The starting design was a nanobody modelled against a BrxA/BrxB family bacilliredoxin from Rhodohalobacter. It sat mainly on its CDR2 loop, which lay against a strand and neighbouring helices near the target's C-terminus. Structures and binding changes alike were computed, reflecting a model's assessment of each predicted interface, and nothing was measured.

Target: MQFGFGVGPDTSWMREELTDLGVEELKTPEDVDRIMKEYNQGTMLMVINSVCGCAAGNARPAVGLSLEKAENKPNHMVTVFAGQDKEATARAREYFSEYPPSSPAFAFFVDGEIKAMIPRHRIEGRTKEEVAEDLLMVYNAFSGEDAE

Starting nanobody: QVQLQESGGGLVQAGGSLRLSCAASGNTDEIHSVGWYRQAPGKERELVASINVFYIMHYADSVKGRFTISRDNAKNTVYLQMNSLKPEDTAVYYCAATTNPNLVRLKLREEDMDYWGQGTQVTVSS

Predicted starting complex, target first:
């Protein structure tokens, strides 16, 4: 009698670190298109997830920490997993094609349009607290009181 | 400390285009935001466009749709692409930078800037 474990890549916990926070995982290009259409009003944080150490140590923990501190939380939070869900990631990047590919990264949309990016070079080599502060600054930049 | 060097200014006919460059050197890791300002003779210096480390951008109403700011992190350079130039765009254009990470506001104030370039003349003839 064979008792099998799930044999997929050992990435489940990397996904769960985000989905446990209420971040919706987008695994297919169709998921991405649906979400971009459905969440085309208000603010949306898209987490570009990655298997790398700076995603584990900095990017994913920073999401949770930012939510604990945020006065102006994103209305929606979603994620694509670079290198794992390759087609979904490629489709998502078409919605912010003016930015070079980066992972881990954060893309921030307002009313369905890309407005900010926190790229890998602002995540790698920095603490989760510093990355969370970057996220908070981005959340606040588009909350109601900004001068035009 | 940071040094900023503008280039790309010059004389151009109305309707033409120029691209300004602001190359940063020194402790460039400290730079959070870069802005382009301009000052026409007899006028106060005004913010034209700005970009920060999060690619959040701001444009003065008078240049929206005609000017585009961008950055190249590998070269520590910020660009201002100026299209459809008008005689009223004639001014000395200055690059300025701030190291203050709390200035994520869309409209950066002149007094918040820590470093300034020498300026480059843009002259748009009719």
């Amino acid at each position: 009698m064979q008792f099998g474990f799930g044999v997929g890549p050992d990435t489940s916990w990397m996904r769960e670190e985000l989905t446990d926070l209420g971040v919706e995982e987008l695994k297919t290009p169709e998921d991405v298109d649906r979400i971009m259409k459905e969440y085309n009003q208000g603010t949306m944080l898209m987490v570009i997830n990655s298997v790398c150490g700076c995603a584990a140590g900095n990017a994913r923990p920073a999401v949770g920490l930012s939510l604990e501190k945020a006065e102006n939380k994103p209305n929606h939070m979603v994620t694509v997993f670079a290198g794992q869900d390759k087609e979904a990631t490629a489709r998502a990047r078409e919605y912010f094609s003016e930015y070079p590919p980066s992972s881990p990264a954060f893309a921030f949309f307002v009313d369905g349009e890309i407005k900010a990016m926190i790229p890998r070079h602002r995540i790698e080599g920095r603490t989760k607290e510093e990355v969370a502060e970057d996220l908070l600054m981005v959340y606040n930049a588009f909350s109601g009181e900004d001068a035009e | 400390q940071v040094q900023l060097q503008e280039s790309g200014g010059g004389l151009v006919q109305a309707g033409g285009s120029l691209r300004l460059s602001c190359a940063a050197s020194g402790n460039t890791d400290e730079i959070h935001s870069v802005g382009w300002y301009r000052q026409a003779p007899g006028k106060e210096r005004e913010l034209v466009a700005s970009i920060n480390v999060f690619y959040i951008m701001h444009y003065a109403d008078s240049v929206k749709g005609r000017f585009t700011i961008s950055r190249d992190n590998a070269k520590n350079t910020v660009y201002l692409q100026m299209n459809s130039l008008k005689p009223e765009d004639t001014a000395v254009y200055y690059c300025a930078a701030t190291t203050n990470p709390n200035l994520v506001r869309l409209k950066l104030r002149e007094e918040d800037m820590d470093y300034w370039g020498q300026g480059t003349q843009v002259t748009v003839s009719s």

Numbering runs sequentially along each chain, without an antibody scheme. The nanobody's Phe54 made a backbone-to-backbone hydrogen bond with target Met117 and packed among Ile118, Arg122, Asp134, Met137 and Val138. Beside it, Val53 rested on target Arg122, Tyr55 on Tyr99, and Ile56 on Ala116 and Phe142. From CDR3, Val104 reached the target helix at Met137 and Ala141. Each mutant was built on the current lead, initially this design, and compared with it.

The first mutant, Val53→Ile/Ile56→Arg/Asn102→Ser, ranked far lower and was dropped. The model could no longer place the nanobody with confidence. Putting a charged arginine where Ile56 had touched the target's nonpolar Ala116 and Phe142 was a plausible cause, although the other replacements could have contributed.

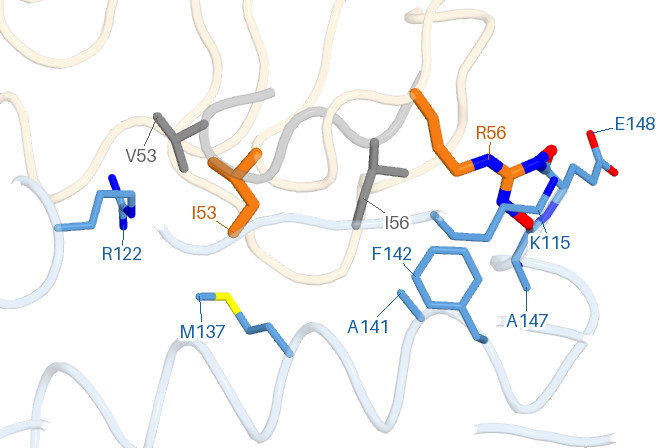
Ile56→Arg and Val53→Ile with target Lys115, Arg122 and Phe142; old side chains are gray, new ones orange and target residues blue. Each close-up shows one of several predicted models, with close polar atoms joined by dashes; a bond that most other predictions lack is treated as absent in the text.

His32→Phe, in CDR1, gave a predicted gain and became the current lead. Neither ring touched the target steadily, but CDR3's Arg105 picked up a hydrogen bond to the backbone of target Ala141. The more hydrophobic ring may have helped indirectly, by influencing how the loops settled.

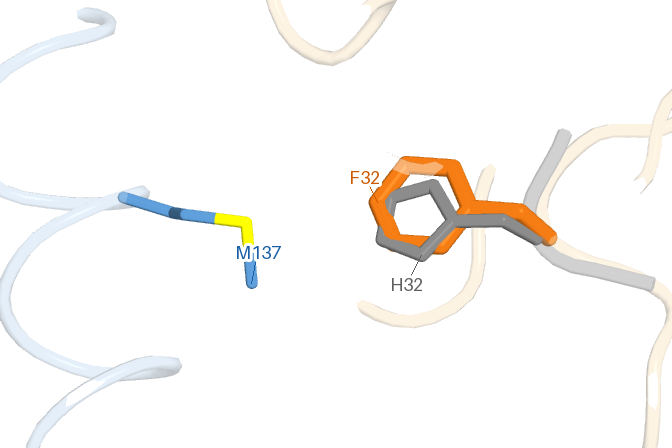
His32→Phe with target Met137.

Tyr55→Asn brought a large predicted loss, with no reliable pose remaining. In the current lead, this CDR2 tyrosine lay against target Tyr99, Met117 and Pro119. Aromatic rings pack well against such side chains, and a short, polar asparagine probably could not cover the same surface.

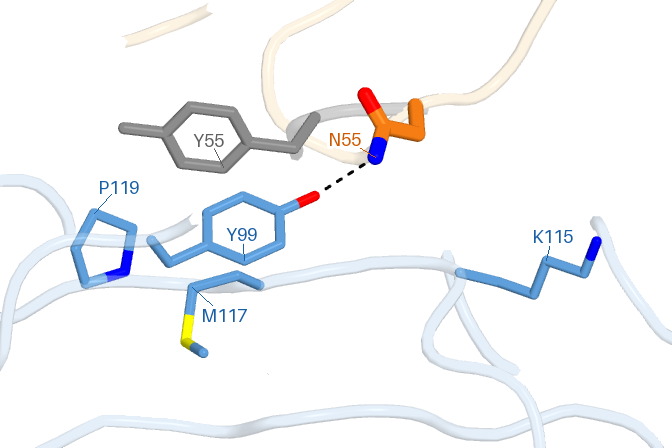
Tyr55→Asn with target Tyr99, Met117 and Pro119.

With Tyr55→Gln/Pro101→Asn/Arg105→Lys, the modelled interaction got weaker. Gln55 still reached target Tyr99 and Met117 but not Pro119. Lys105 lay against Phe142 and Ala147, without the arginine's hydrogen bond and packing at Ala141. Closer contact between Asn101 and target Met137, and a new one between Met57 and target Tyr99, evidently did not compensate. Either the lost ring or the lost guanidinium group could have been responsible.

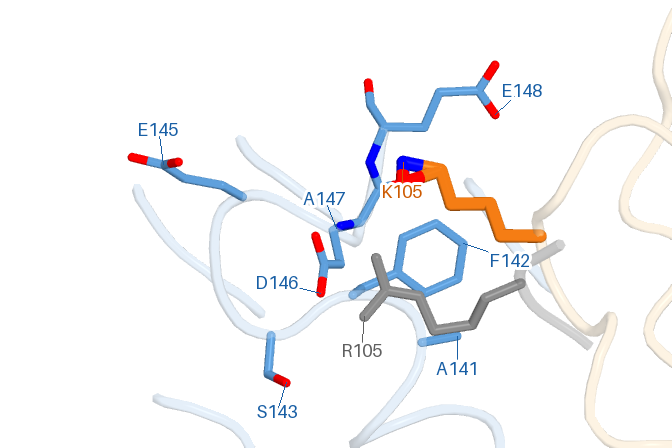
Arg105→Lys with target Ala141, Phe142 and Ala147.

Val53→Leu/Phe54→Tyr/Tyr55→Glu came out far behind in the prediction. No dependable pose was found, so there were no new contacts to inspect. Trading the Tyr55 ring for a charge on a largely nonpolar patch was one suspect, but both neighbours in CDR2 had changed too.

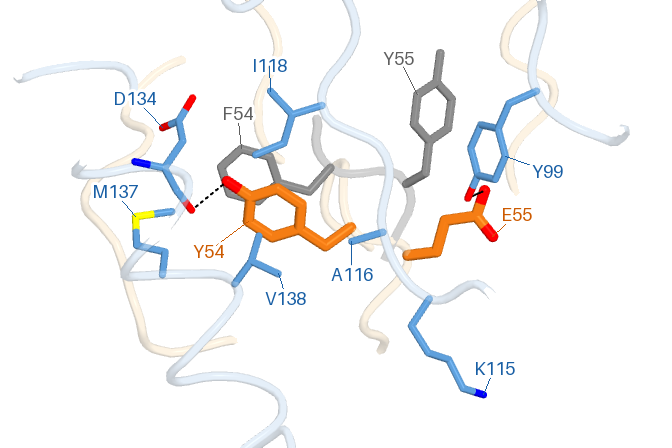
Phe54→Tyr and Tyr55→Glu with target Tyr99, Ile118, Asp134 and Val138.

Glu30→Ser/Pro101→Lys/Glu110→Pro ranked higher and was carried forward, joining Phe32 in the current lead. The contacts did not explain why: positions 30 and 110 had no steady partner before or after, and Lys101 only grazed target Met137, as the proline had. Removing acidic residues and adding a lysine may have suited the acid-rich target, or the proline changes may have reshaped CDR3. No replacement could be credited individually.

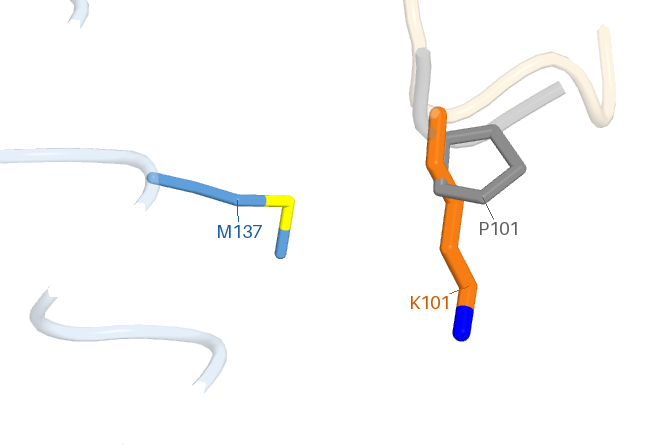
Pro101→Lys with target Met137.

Val104→Ile left the predicted binding about where it was and was not kept. The valine in the current lead touched target Ala141, while the longer isoleucine also reached Met137, as did the nanobody's Phe32 and Lys101. More packing on this helix face apparently added little.

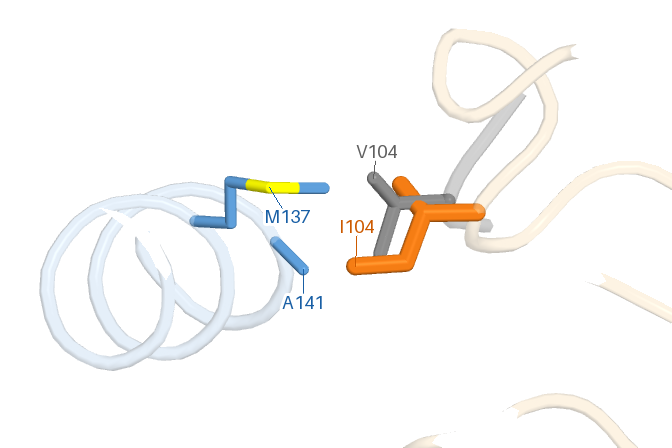
Val104→Ile with target Met137 and Ala141.

Asn102→Asp made no real difference to the ranking. This CDR3 position had no lasting target contact in either form, which probably explained its tolerance of a negative charge. Arg105 lost its packing on target Ala147 without evident cost.

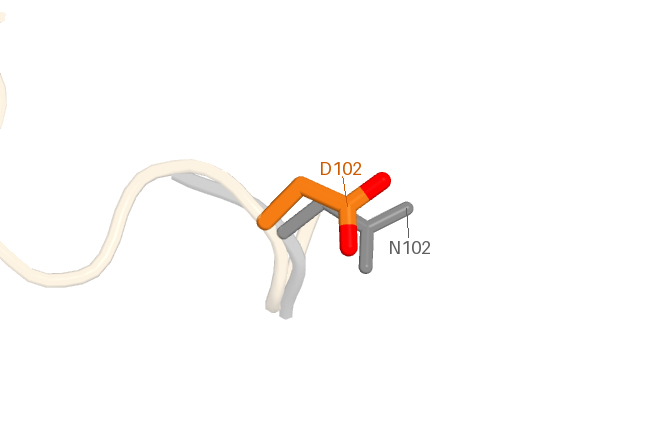
Asn102→Asp, with no target residue close enough to be drawn.

After Phe54→Ile, the modelled interaction was much weaker. Isoleucine kept the backbone bond to target Met117 and still touched Ile118, Asp134, Met137 and Val138, but no longer Arg122. Elsewhere, Ile56 lost target Ala116 and Arg105 lost its packing on Ala147, while new contacts included a hydrogen bond from framework Asn73 to target His121. Hydrophobicity alone seemed insufficient at position 54, where a flat ring probably filled the site better than a smaller, branched side chain.

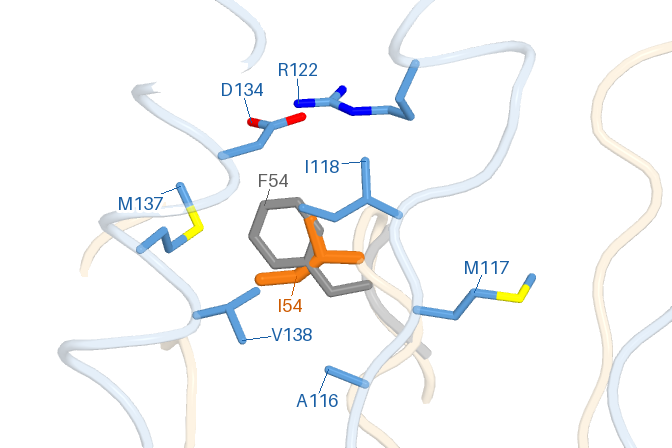
Phe54→Ile with target Ile118, Arg122, Met137 and Val138.

His58→Asn came out level with the current lead. Although it belonged to CDR2, neither side chain engaged the target consistently, so there was presumably little to gain or lose.

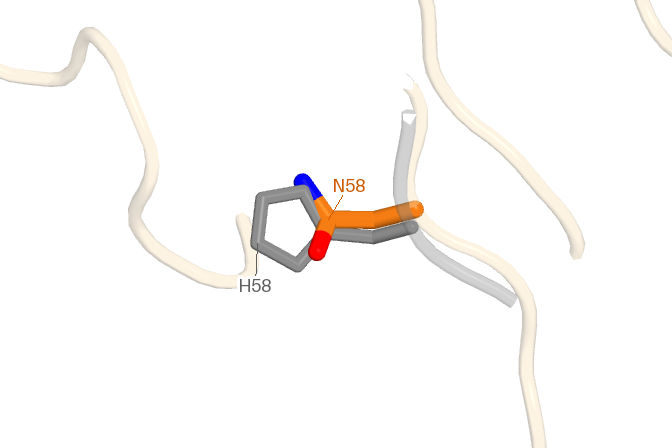
His58→Asn, with no target residue within drawing range.

Phe54→His produced a large predicted loss and left the pose uncertain. Histidine kept a flat ring, but a smaller and more polar one, probably ill suited to the target's Ile118, Met137 and Val138. Together with the isoleucine result, this suggested that the site needed both aromatic shape and nonpolar bulk.

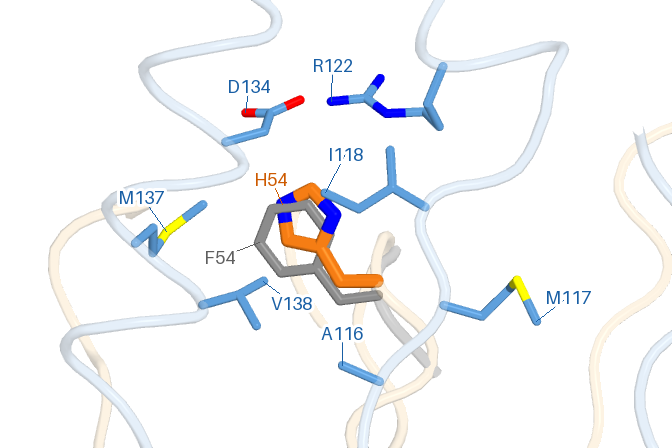
Phe54→His with target Ile118, Met137 and Val138.

Val53→Ala/Ile56→Thr/Lys107→Phe fell behind in the prediction. Ala53 still touched target Arg122, and position 107 lost only a glancing contact with Glu148. Thr56, however, exchanged the packing on target Ala116 and Phe142 for a hydrogen bond to the Lys115 backbone. That lost nonpolar contact looked the likeliest cause, though it was not tested alone. Added contacts from Phe32 to target Met137 and Asn73 to His121 did not rescue the mutant.

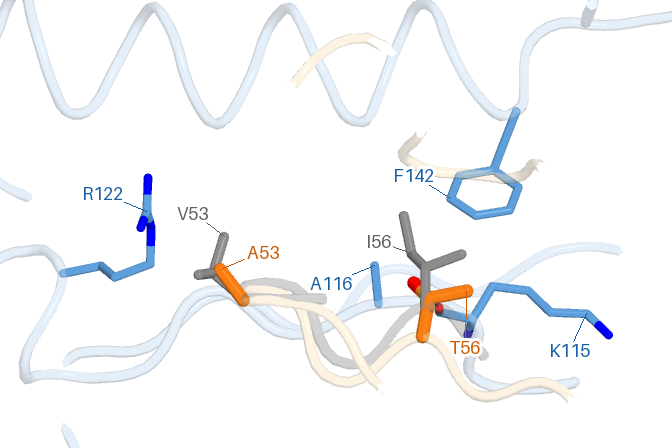
Ile56→Thr and Val53→Ala with target Lys115, Ala116, Arg122 and Phe142.

For Val104→Ile/Lys107→Phe/Arg109→Lys, the ranking hardly moved. Ile104 again added target Met137 to its contact with Ala141, while Phe107 and Lys109 found no regular partner. Since Phe107 was tolerated here, the CDR2 replacements looked more likely to have caused the preceding loss.

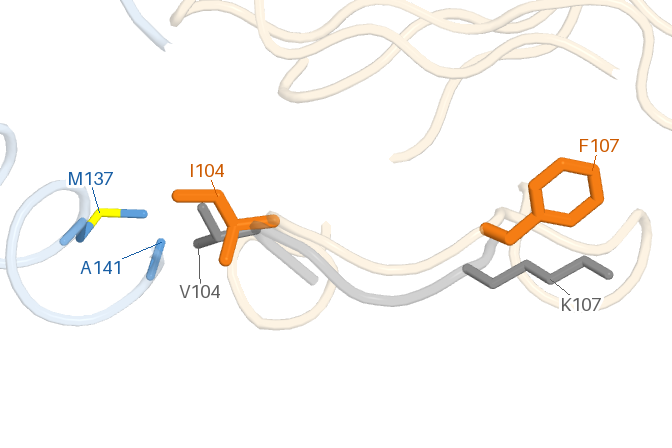
Val104→Ile and Lys107→Phe with target Met137 and Ala141.

Val104→Ile/Lys107→Phe/Glu111→Ser gave neither a predicted gain nor a loss. Ile104 touched the same target residues, and position 111 stayed out of the interface. Removing this glutamate brought no visible benefit in this combination, a caution against explaining the earlier gain by net charge alone.

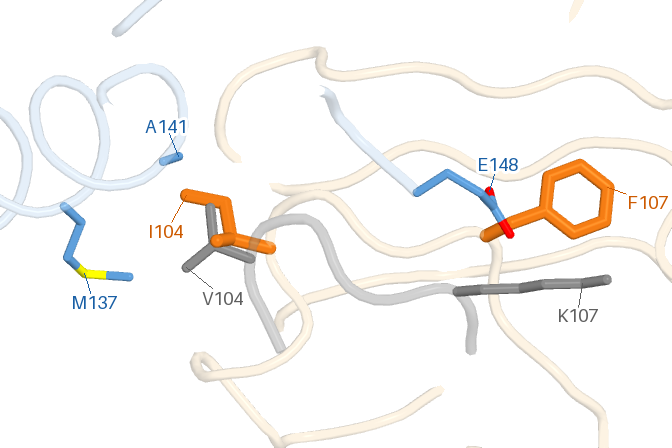
Val104→Ile and Lys107→Phe with target Met137, Ala141 and Glu148.

With Val104→Tyr, the modelled interaction stayed about as strong. The tyrosine packed on target Met137 and Ala141 and hydrogen-bonded to the Met137 backbone, and Asn73 bonded to target His121. Meanwhile, Arg105 lost its bond to target Ala141 and its packing on Phe142 and Ala147. The large ring seemed to trade one set of contacts for another.

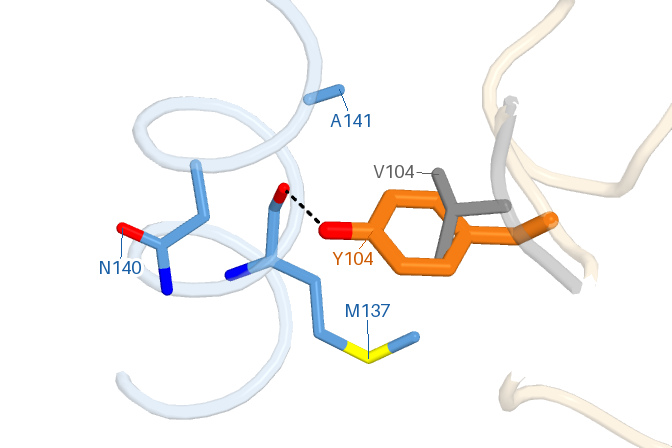
Val104→Tyr with target Met137, Asn140 and Ala141.

Thr99→Leu, in the nanobody's CDR3, left the prediction essentially unchanged. Neither residue made sustained contact with the target, so the extra hydrophobic surface presumably had nothing there to cover.

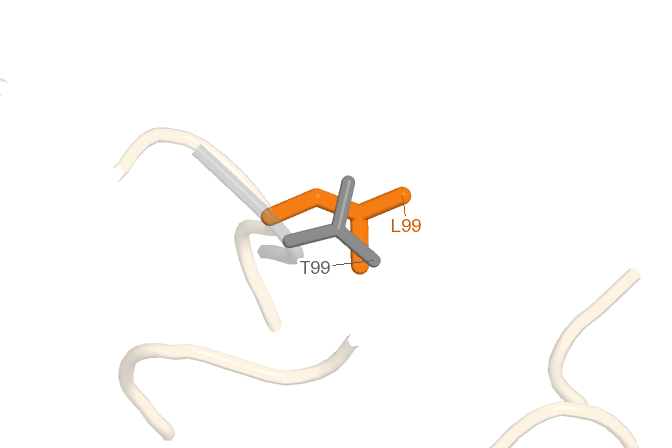
Thr99→Leu, with no target residue near enough to appear.

Val53→Phe/Phe54→Tyr/Arg105→Asn ranked lower, despite forming new hydrogen bonds. Phe53 bonded through its backbone to target Arg122, and Tyr54 bonded to Asp134 while keeping the Met117 backbone link. But Tyr54 no longer packed on Arg122, and the shorter Asn105 held target Ala141 and Phe142 while losing the arginine's hydrogen bond and packing at Ala147. Framework Arg71 also came close to target Arg122, a potentially repulsive pairing. Any of these might have outweighed the new bonds.

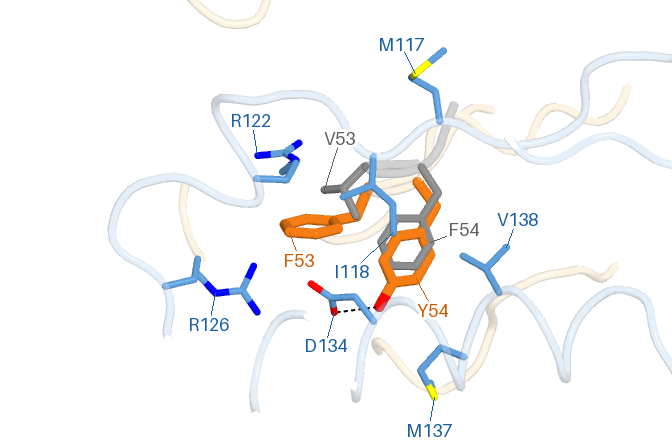
Phe54→Tyr and Val53→Phe with target Arg122, Asp134 and Val138.

The best design overall carried Glu30→Ser/His32→Phe/Pro101→Lys/Glu110→Pro. It came out far ahead of the start in the prediction, with an interface modelled at moderate confidence.

Final nanobody: QVQLQESGGGLVQAGGSLRLSCAASGNTDSIFSVGWYRQAPGKERELVASINVFYIMHYADSVKGRFTISRDNAKNTVYLQMNSLKPEDTAVYYCAATTNKNLVRLKLRPEDMDYWGQGTQVTVSS

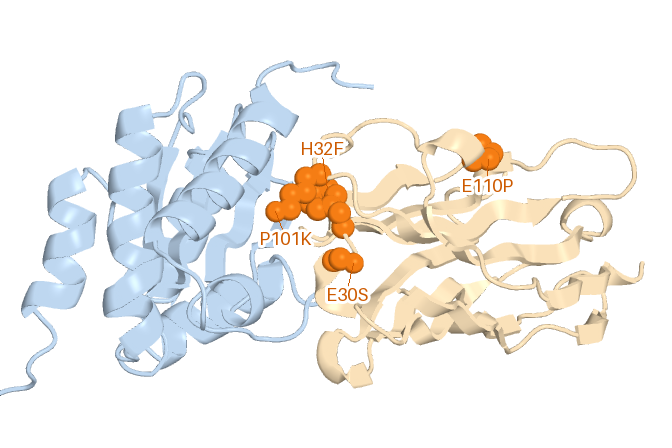
The final complex, with the target pale blue, the nanobody pale orange and side chains that differ from the start as orange spheres.

None of the retained replacements made a steady target contact, so their benefit was probably indirect. CDR2 was unchanged and still carried the interface, supported by Met57 on target Tyr99, Asn73 on His121, and Val104 and Arg105 from CDR3.

For this target, the predictions favored phenylalanine at nanobody position 54, bonded through its backbone to target Met117 and packed among Ile118, Arg122, Met137 and Val138. They also favored tyrosine at 55 against target Tyr99, Pro100 and Pro119. With weaker evidence, because these positions changed only in combinations, they favored valine at 53, a nonpolar isoleucine at 56 against Ala116 and Phe142, and arginine at 105, long enough to bond to the backbones of Ala141 and Ala147. Position 104 accepted valine, isoleucine or tyrosine about equally. The replacements to avoid were those that made positions 54 to 56 smaller, more polar or charged, since every such mutant ranked lower, even when it gained a hydrogen bond.